The target is a bacterial cupin, a protein built around a barrel of beta strands. Its site combines hydrophobic strand surfaces with histidines and acidic loops.

The target sequence: MSEKKYQQFIMNDFNTEKDDIGTLMFRLDDEKVSGIPFFTDCAWVWPKPGEIVMEAEAHTHDFDEIVTVFGSNPDDPQDLGAEVEFWLDDEQYILTKSTIIWVPKGLKHCPIIFRNVQRPIFHYIVGDAARYNA

The starting design, an 82-residue minibinder: KKPPKGLSDPEVKAVAKQMRATRNEIRALKSFLKKNPGDEDAAELRAEVARLKQELKDLLAEFQELTGNPNVASFKGEGFAY

Here is the predicted structure of the unmutated complex.
Amino acid sequence: MSEKKYQQFIMNDFNTEKDDIGTLMFRLDDEKVSGIPFFTDCAWVWPKPGEIVMEAEAHTHDFDEIVTVFGSNPDDPQDLGAEVEFWLDDEQYILTKSTIIWVPKGLKHCPIIFRNVQRPIFHYIVGDAARYNA
Amino acid sequence: KKPPKGLSDPEVKAVAKQMRATRNEIRALKSFLKKNPGDEDAAELRAEVARLKQELKDLLAEFQELTGNPNVASFKGEGFAY
């Protein structure tokens, strides 16, 4: 079976992992691709009333991180369809719009809590390290 | 009967810290085992992963009891990489 020159860079064979609150779509790091300089965790968070604790522990790590929450309202892509509480250092932020957050290395962050998720939210993290190692 | 506690409560924080540390250890061991399936300690490390997964289940139950909140992300014990 012939394979295109760069097919190994196009990855869709991840084993999805369903949870009561979401589906982990893929986890990419140096376990999957030796020498990769970035890791990512990607998940859908499914609609659920009430409060969902995604991470309760405030912490730091020595790499930069991007945290995203993107709503799925086709009539208003900026509508997150939920409230997401996210902490940077000791400051609370309440997100109601599709958002990208840069967490510079060394900046304390979390908890992160989703509230009253009314529509699917696509949620992913990218870190500039070969694997998550906080 | 104990009232539900918030995330800022010292007891909740201590459990949350232990949960995160345990997830990180499970993640590190599983990665090592995948890269080194023939390691001389592989069977021992797989047993340690199983013990840590049970410990994490117990911590999760404690967290849920302290906070009164059953909705805590697990993703089969590995959490999400924050």

Every structure and change in binding described here is computed, not measured. Each candidate is made from and compared with the incumbent, the best design so far.

Binder Arg20, in the first helix, packs on target Glu57 and His59 and hydrogen-bonds to His59 and Tyr132. Loop residue Val72 touches target Val53. Is predicted binding gained or reduced with Arg20Met and Val72Ile? Reduced. Ile72 still touches Val53, and Met20 lies against target Glu55, Glu57 and His59, but the arginine's hydrogen bonds are gone. That loss is a plausible cause, though neither substitution is tested alone.

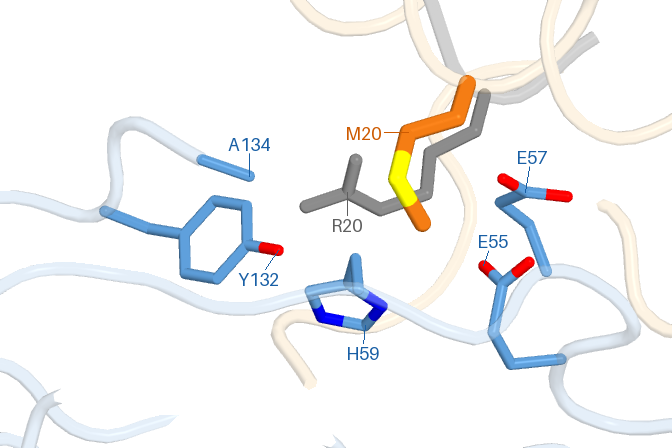
Arg20Met near target Glu55, Glu57, His59 and Tyr132, with the old side chain gray, the new one orange and target residues blue. Only one of the repeated predictions is pictured each time, with dashes for its possible hydrogen bonds; a bond that most other predictions lack is treated as absent in the text.

In the binder's first helix, Ser31 hydrogen-bonds to target Arg131. Could you say whether Ser31Gln is favourable for binding? It is predicted to be about neutral. Glutamine keeps the bond and adds packing on Arg131, while binder Lys35 loses its salt bridge to target Asp30. The position seems to tolerate a longer polar side chain.

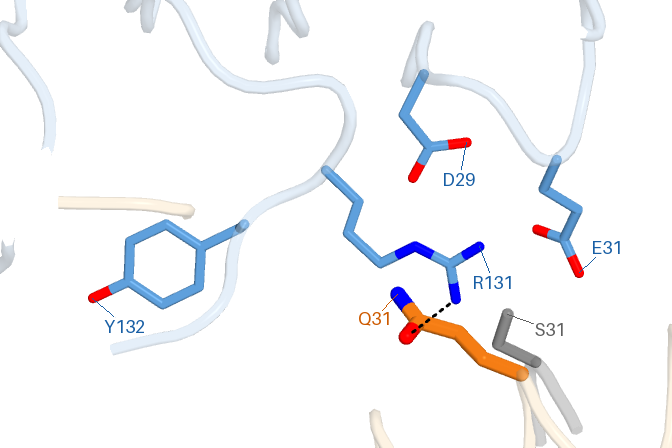
Ser31Gln near target Glu31 and Arg131.

Binder Asn24, on the same helix, only grazes target Tyr132 and Ala134. Would dropping Asn24Ser from the panel mean missing a better binder? No; predicted binding declines sharply, and the candidate cannot be placed reliably on the target. Such faint contacts do not explain so large an effect.

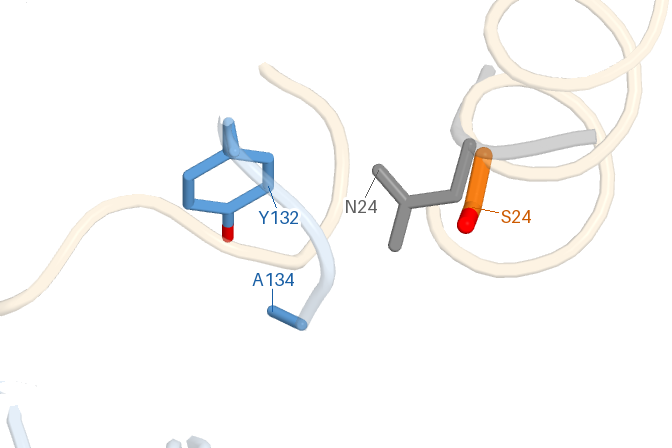
Asn24Ser, laid onto the earlier design's pose, near target Tyr132 and Ala134.

Ser31Asp puts a negative charge where the binder's serine bonds to target Arg131. Does it impair binding? No; modelled binding is left essentially intact. Aspartate forms a salt bridge with Arg131, and binder Lys34 forms one with target Glu31, while binder Asn69 and Ala73 lose contacts. Salt bridges exposed to water often add little, which may apply here.

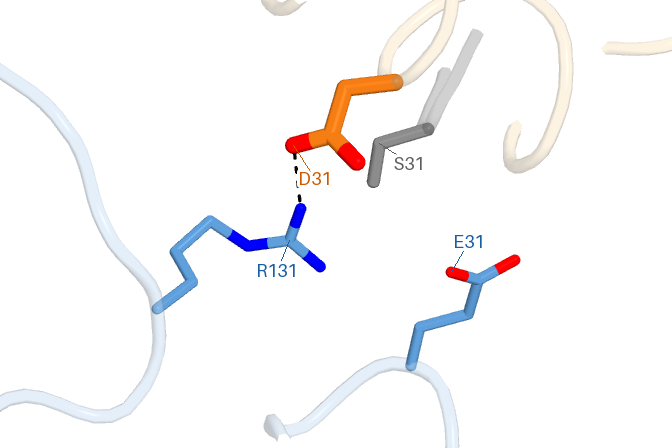
Ser31Asp near target Glu31 and Arg131.

Ala81, in the binder's tail, packs on target Phe39, Asp41 and Tyr132, and its backbone bonds to Asp41. Tell me whether Ala81Leu gains or loses affinity. Neither; predicted affinity is about unchanged. Leucine reaches target Ile125 but leaves Phe39, and the backbone bond moves to His123. The extra bulk apparently just trades contacts.

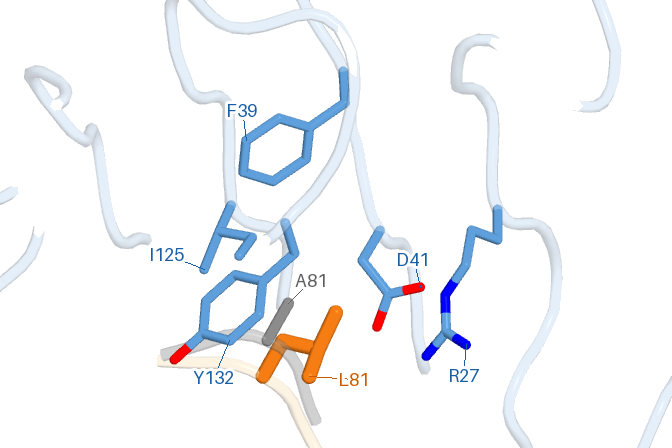
Ala81Leu among target Phe39, Asp41, Ile125 and Tyr132.

The binder's last residue, Tyr82, packs on target Met54, Glu55, Cys110, Ile112, His123 and Ile125. It hydrogen-bonds to His123 and, through its backbone, to His59, His61 and His109. Is binding gained or reduced with Tyr82His plus Ala81Ser, at the alanine beside target Asp41? Neither; the prediction hardly moves. His82 keeps the hydrogen bonds but loses packing on His123 and Ile125. Ser81 gives up Phe39 and adds a bond to Asp41, so gains and losses may cancel.

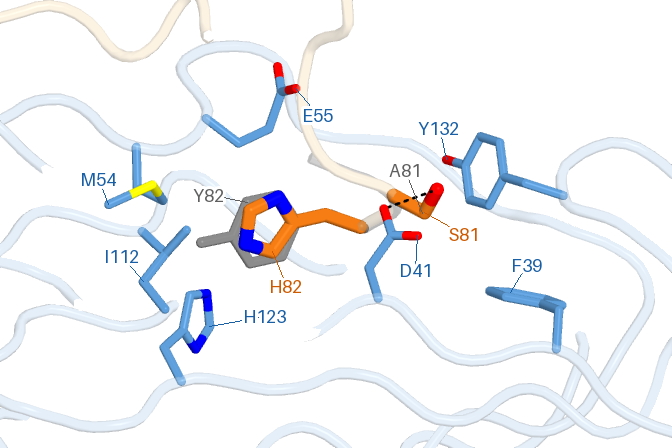
Tyr82His and Ala81Ser among target Asp41, Met54, Ile112, His123 and Tyr132.

Late in the binder's first helix, Lys35 forms a salt bridge with target Asp30, packs on Glu31 and sits near the like-charged Arg131. Is Lys35Arg a favourable change? Yes, it is predicted to be favourable, and this candidate becomes the incumbent. Arginine stays near Arg131 and lacks the salt bridge, so the contacts do not account for the gain.

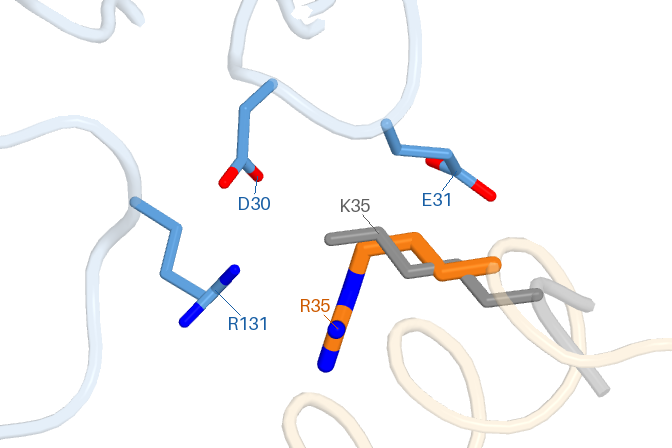
Lys35Arg near target Asp30, Glu31 and Arg131.

In this incumbent, neither Leu60 in the second helix nor Ser74 in the tail touches the target steadily. Would skipping Leu60Ile with Ser74Asn mean missing a better binder? Yes; the pair is predicted to bind better, and both are carried forward. Ile60 still makes no steady contact, and Asn74 only brushes target Asp19. Elsewhere, binder Arg20 gains a salt bridge to target Glu57, Pro70 packs on target Val53, and Asn71 pairs its backbone with target Glu51, while some other contacts lapse. The benefit may come indirectly, from how the binder settles.

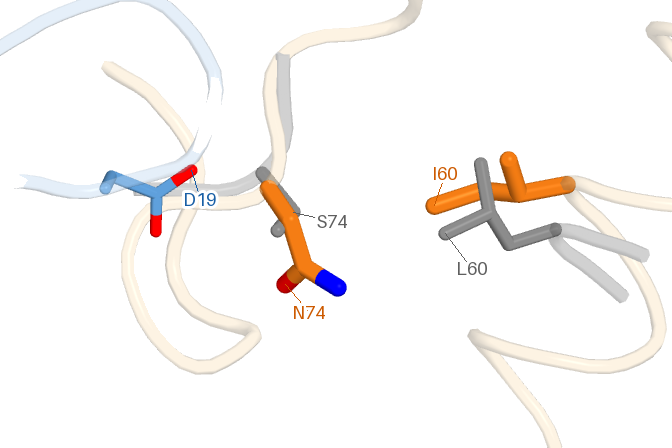
Ser74Asn and Leu60Ile, with target Asp19.

Binder Arg27, in the first helix, packs on target Tyr132 and lies near the target's own Arg27. Binder Arg35 now rests on target Glu31, near Arg131. Do Arg27Ile and Arg35Tyr together impair binding? Yes, severely, in the prediction. Neither new residue holds a steady contact, and binder Arg20 loses its bridge to target Glu57. Any relief of charge repulsion seems outweighed by lost contacts, though the blame cannot be divided.

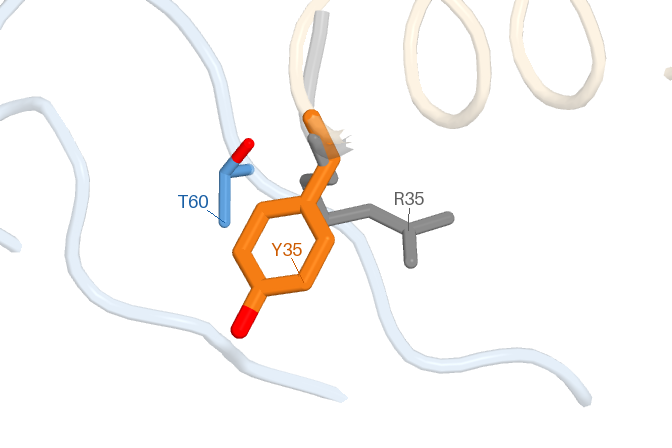
Arg35Tyr, with the old binder laid onto the new pose, near target Thr60.

Phe80, in the binder's tail, sits among target Leu24, Asp41, Cys42, Ala43, His123, Tyr124 and Ile125. Does Phe80Trp gain or lose affinity when joined by Arg27Ala, which trims the side chain resting on target Tyr132? Predicted affinity falls steeply, and no dependable pose emerges. Tryptophan may overfill the pocket, or the missing arginine may be responsible.

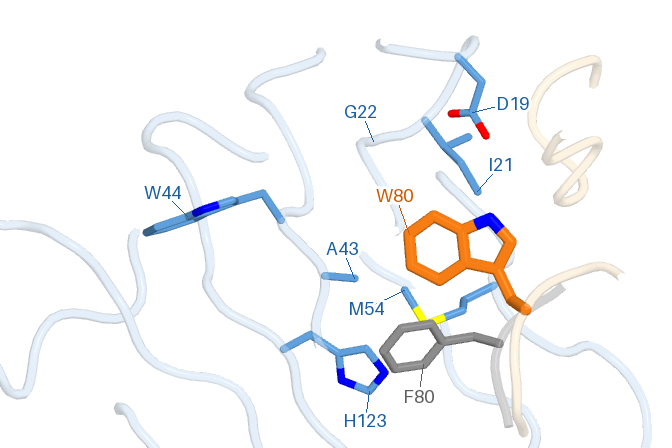
Phe80Trp near target Ile21, Ala43, Trp44, Met54 and His123.

Phe63, in the binder's second helix, covers target Val53 and Ala56. Is modelled binding gained or reduced with Phe63His? Greatly reduced. Histidine reaches only Ala56, binder Pro70 also leaves Val53, and binder Arg20 loses its hold on target Glu55 and its bridge to Glu57. A smaller, more polar ring probably covers this hydrophobic patch poorly.

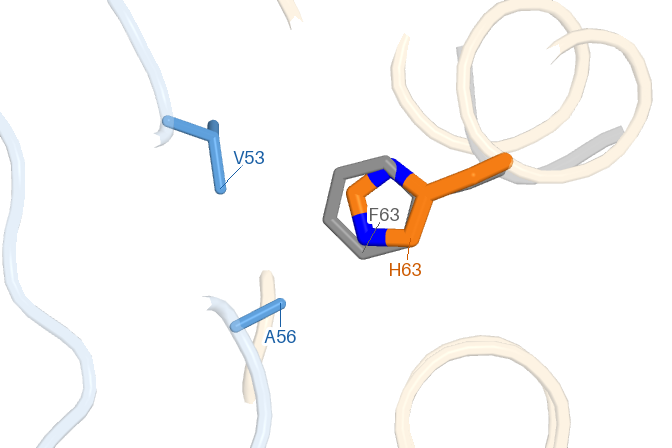
Phe63His beside target Val53 and Ala56.

In the binder's first helix, Ala16 packs on target Ala56 and Glu57, and Arg27 on target Tyr132. Is Ala16Ile with Arg27Gln favourable? No, it is predicted to be strongly unfavourable. The pose shifts: Ile16 has no steady contact, Gln27 lands on target Val53, Glu55 and Ala56, and binder Leu7 leaves target Pro111 and Ile113. Crowding by the branched isoleucine or loss of the arginine could each displace the helix.

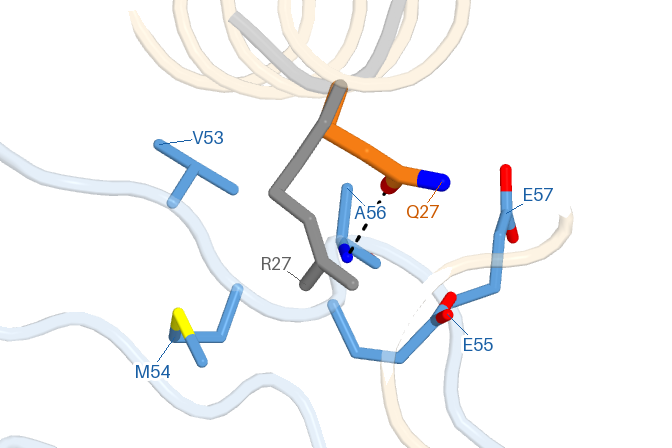
Arg27Gln, with the old binder laid onto the new pose, near target Val53, Glu55 and Ala56.

Lys76, in the binder's tail, forms a salt bridge with target Glu17 and a backbone bond to Asp19, while Phe63 covers target Val53 and Ala56. Would leaving out Phe63Ile with Lys76His mean missing a better binder? No; computed binding drops heavily. Ile63 makes no steady contact, and His76 stays with Asp19 but loses the salt bridge. Binder Arg20 and Pro70 lose the same contacts as with Phe63His, suggesting that phenylalanine supports this region, though His76 may share the blame.

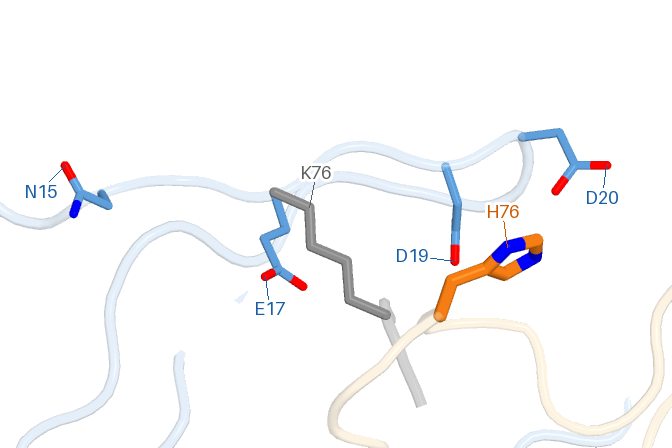
Lys76His near target Glu17 and Asp19.

Binder Tyr82 still occupies the pocket lined by target Met54, Ile112 and His123. Does Tyr82His on its own impair binding? Yes, predicted binding is impaired. Histidine keeps the hydrogen bonds and most of the packing, but no longer packs on His123. The smaller ring may fill the pocket less well, although its neutral result alongside Ala81Ser, in the starting design, suggests that context matters.

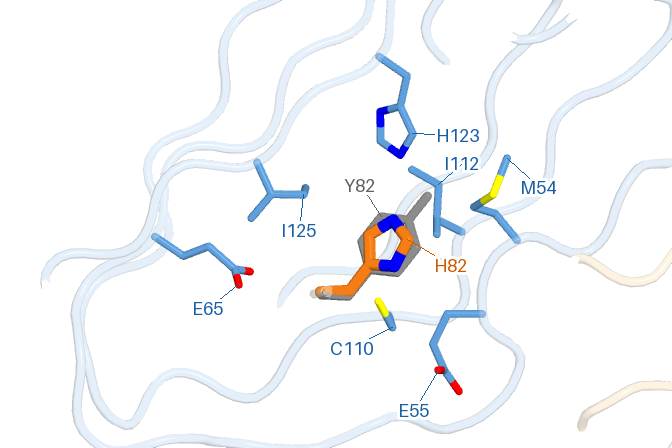
Tyr82His among target Met54, Ile112, His123 and Ile125.

Binder Phe80 and Tyr82 both pack on target His123 and Ile125. Tell me whether Phe80Ile with Tyr82His gains or loses affinity. Neither; expected affinity is about the same. Ile80 touches its pocket only lightly, while His82 keeps all of tyrosine's contacts, including the packing on His123. That packing may help offset the cost of histidine, but why the looser Ile80 is tolerated is unclear.

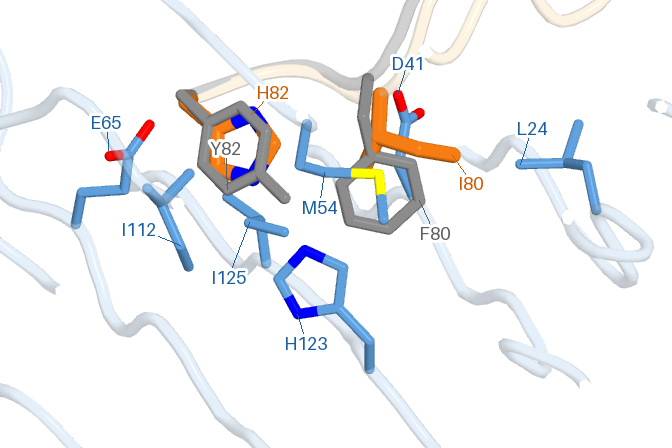
Tyr82His and Phe80Ile among target Leu24, Met54, His123 and Ile125.

Binder Arg35 rests on target Glu31 near Arg131, and Ile60 has no steady target contact. Is predicted binding gained or reduced with Arg35Lys and Ile60Leu, which restore the starting residues? Reduced. Lys35 regains its bridge to target Asp30 and Leu60 remains out of contact, but binder Pro70 leaves target Val53 and Asn71 loses its backbone pairing with target Glu51. Asn74 by itself thus appears insufficient to hold the gains.

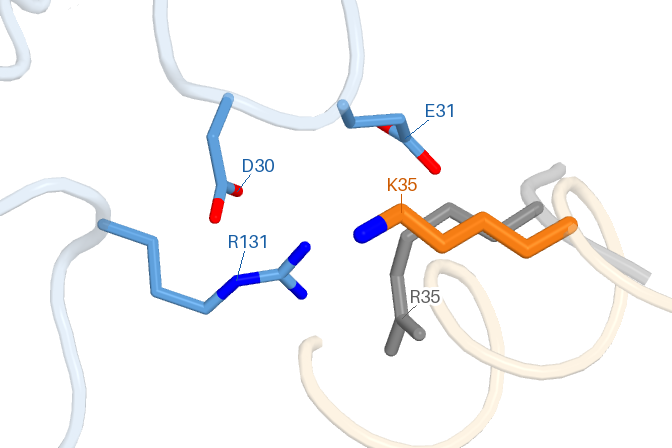
Arg35Lys near target Asp30, Glu31 and Arg131.

The best design overall carries Lys35Arg, Leu60Ile and Ser74Asn. It is predicted to bind far better than the start, with a confidently modelled interface.

Its sequence: KKPPKGLSDPEVKAVAKQMRATRNEIRALKSFLKRNPGDEDAAELRAEVARLKQELKDLIAEFQELTGNPNVANFKGEGFAY

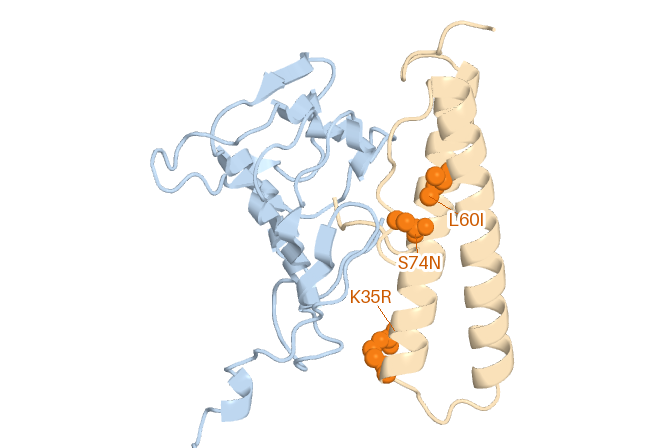
The final complex, with the target pale blue, the binder pale orange and side chains that differ from the start as orange spheres.

The predictions favour a binder whose tail pairs with the target backbone at Glu51 and Val53, through Asn71 and Ala73, and seats Phe75, Phe80 and Tyr82 on the target's strands. Tyrosine is the safer choice at 82; histidine breaks even only alongside Ser81 or Ile80. On the helices, they favour phenylalanine at 63 over target Val53 and Ala56, asparagine at 24, and arginine at 35, kept together with Ile60 and Asn74. Evidence from paired substitutions also supports a small residue at 16, a hydrogen-bonding arginine at 20, arginine at 27 and a positive charge at 76 facing target Glu17.

Binder position 31 accepts varied polar side chains and 81 accepts leucine, without predicted gain. The changes to avoid are serine at 24, replacing Phe63 and, less certainly, removing binder Arg27 or enlarging Phe80. An added salt bridge is not in itself a sign of better predicted binding at this site.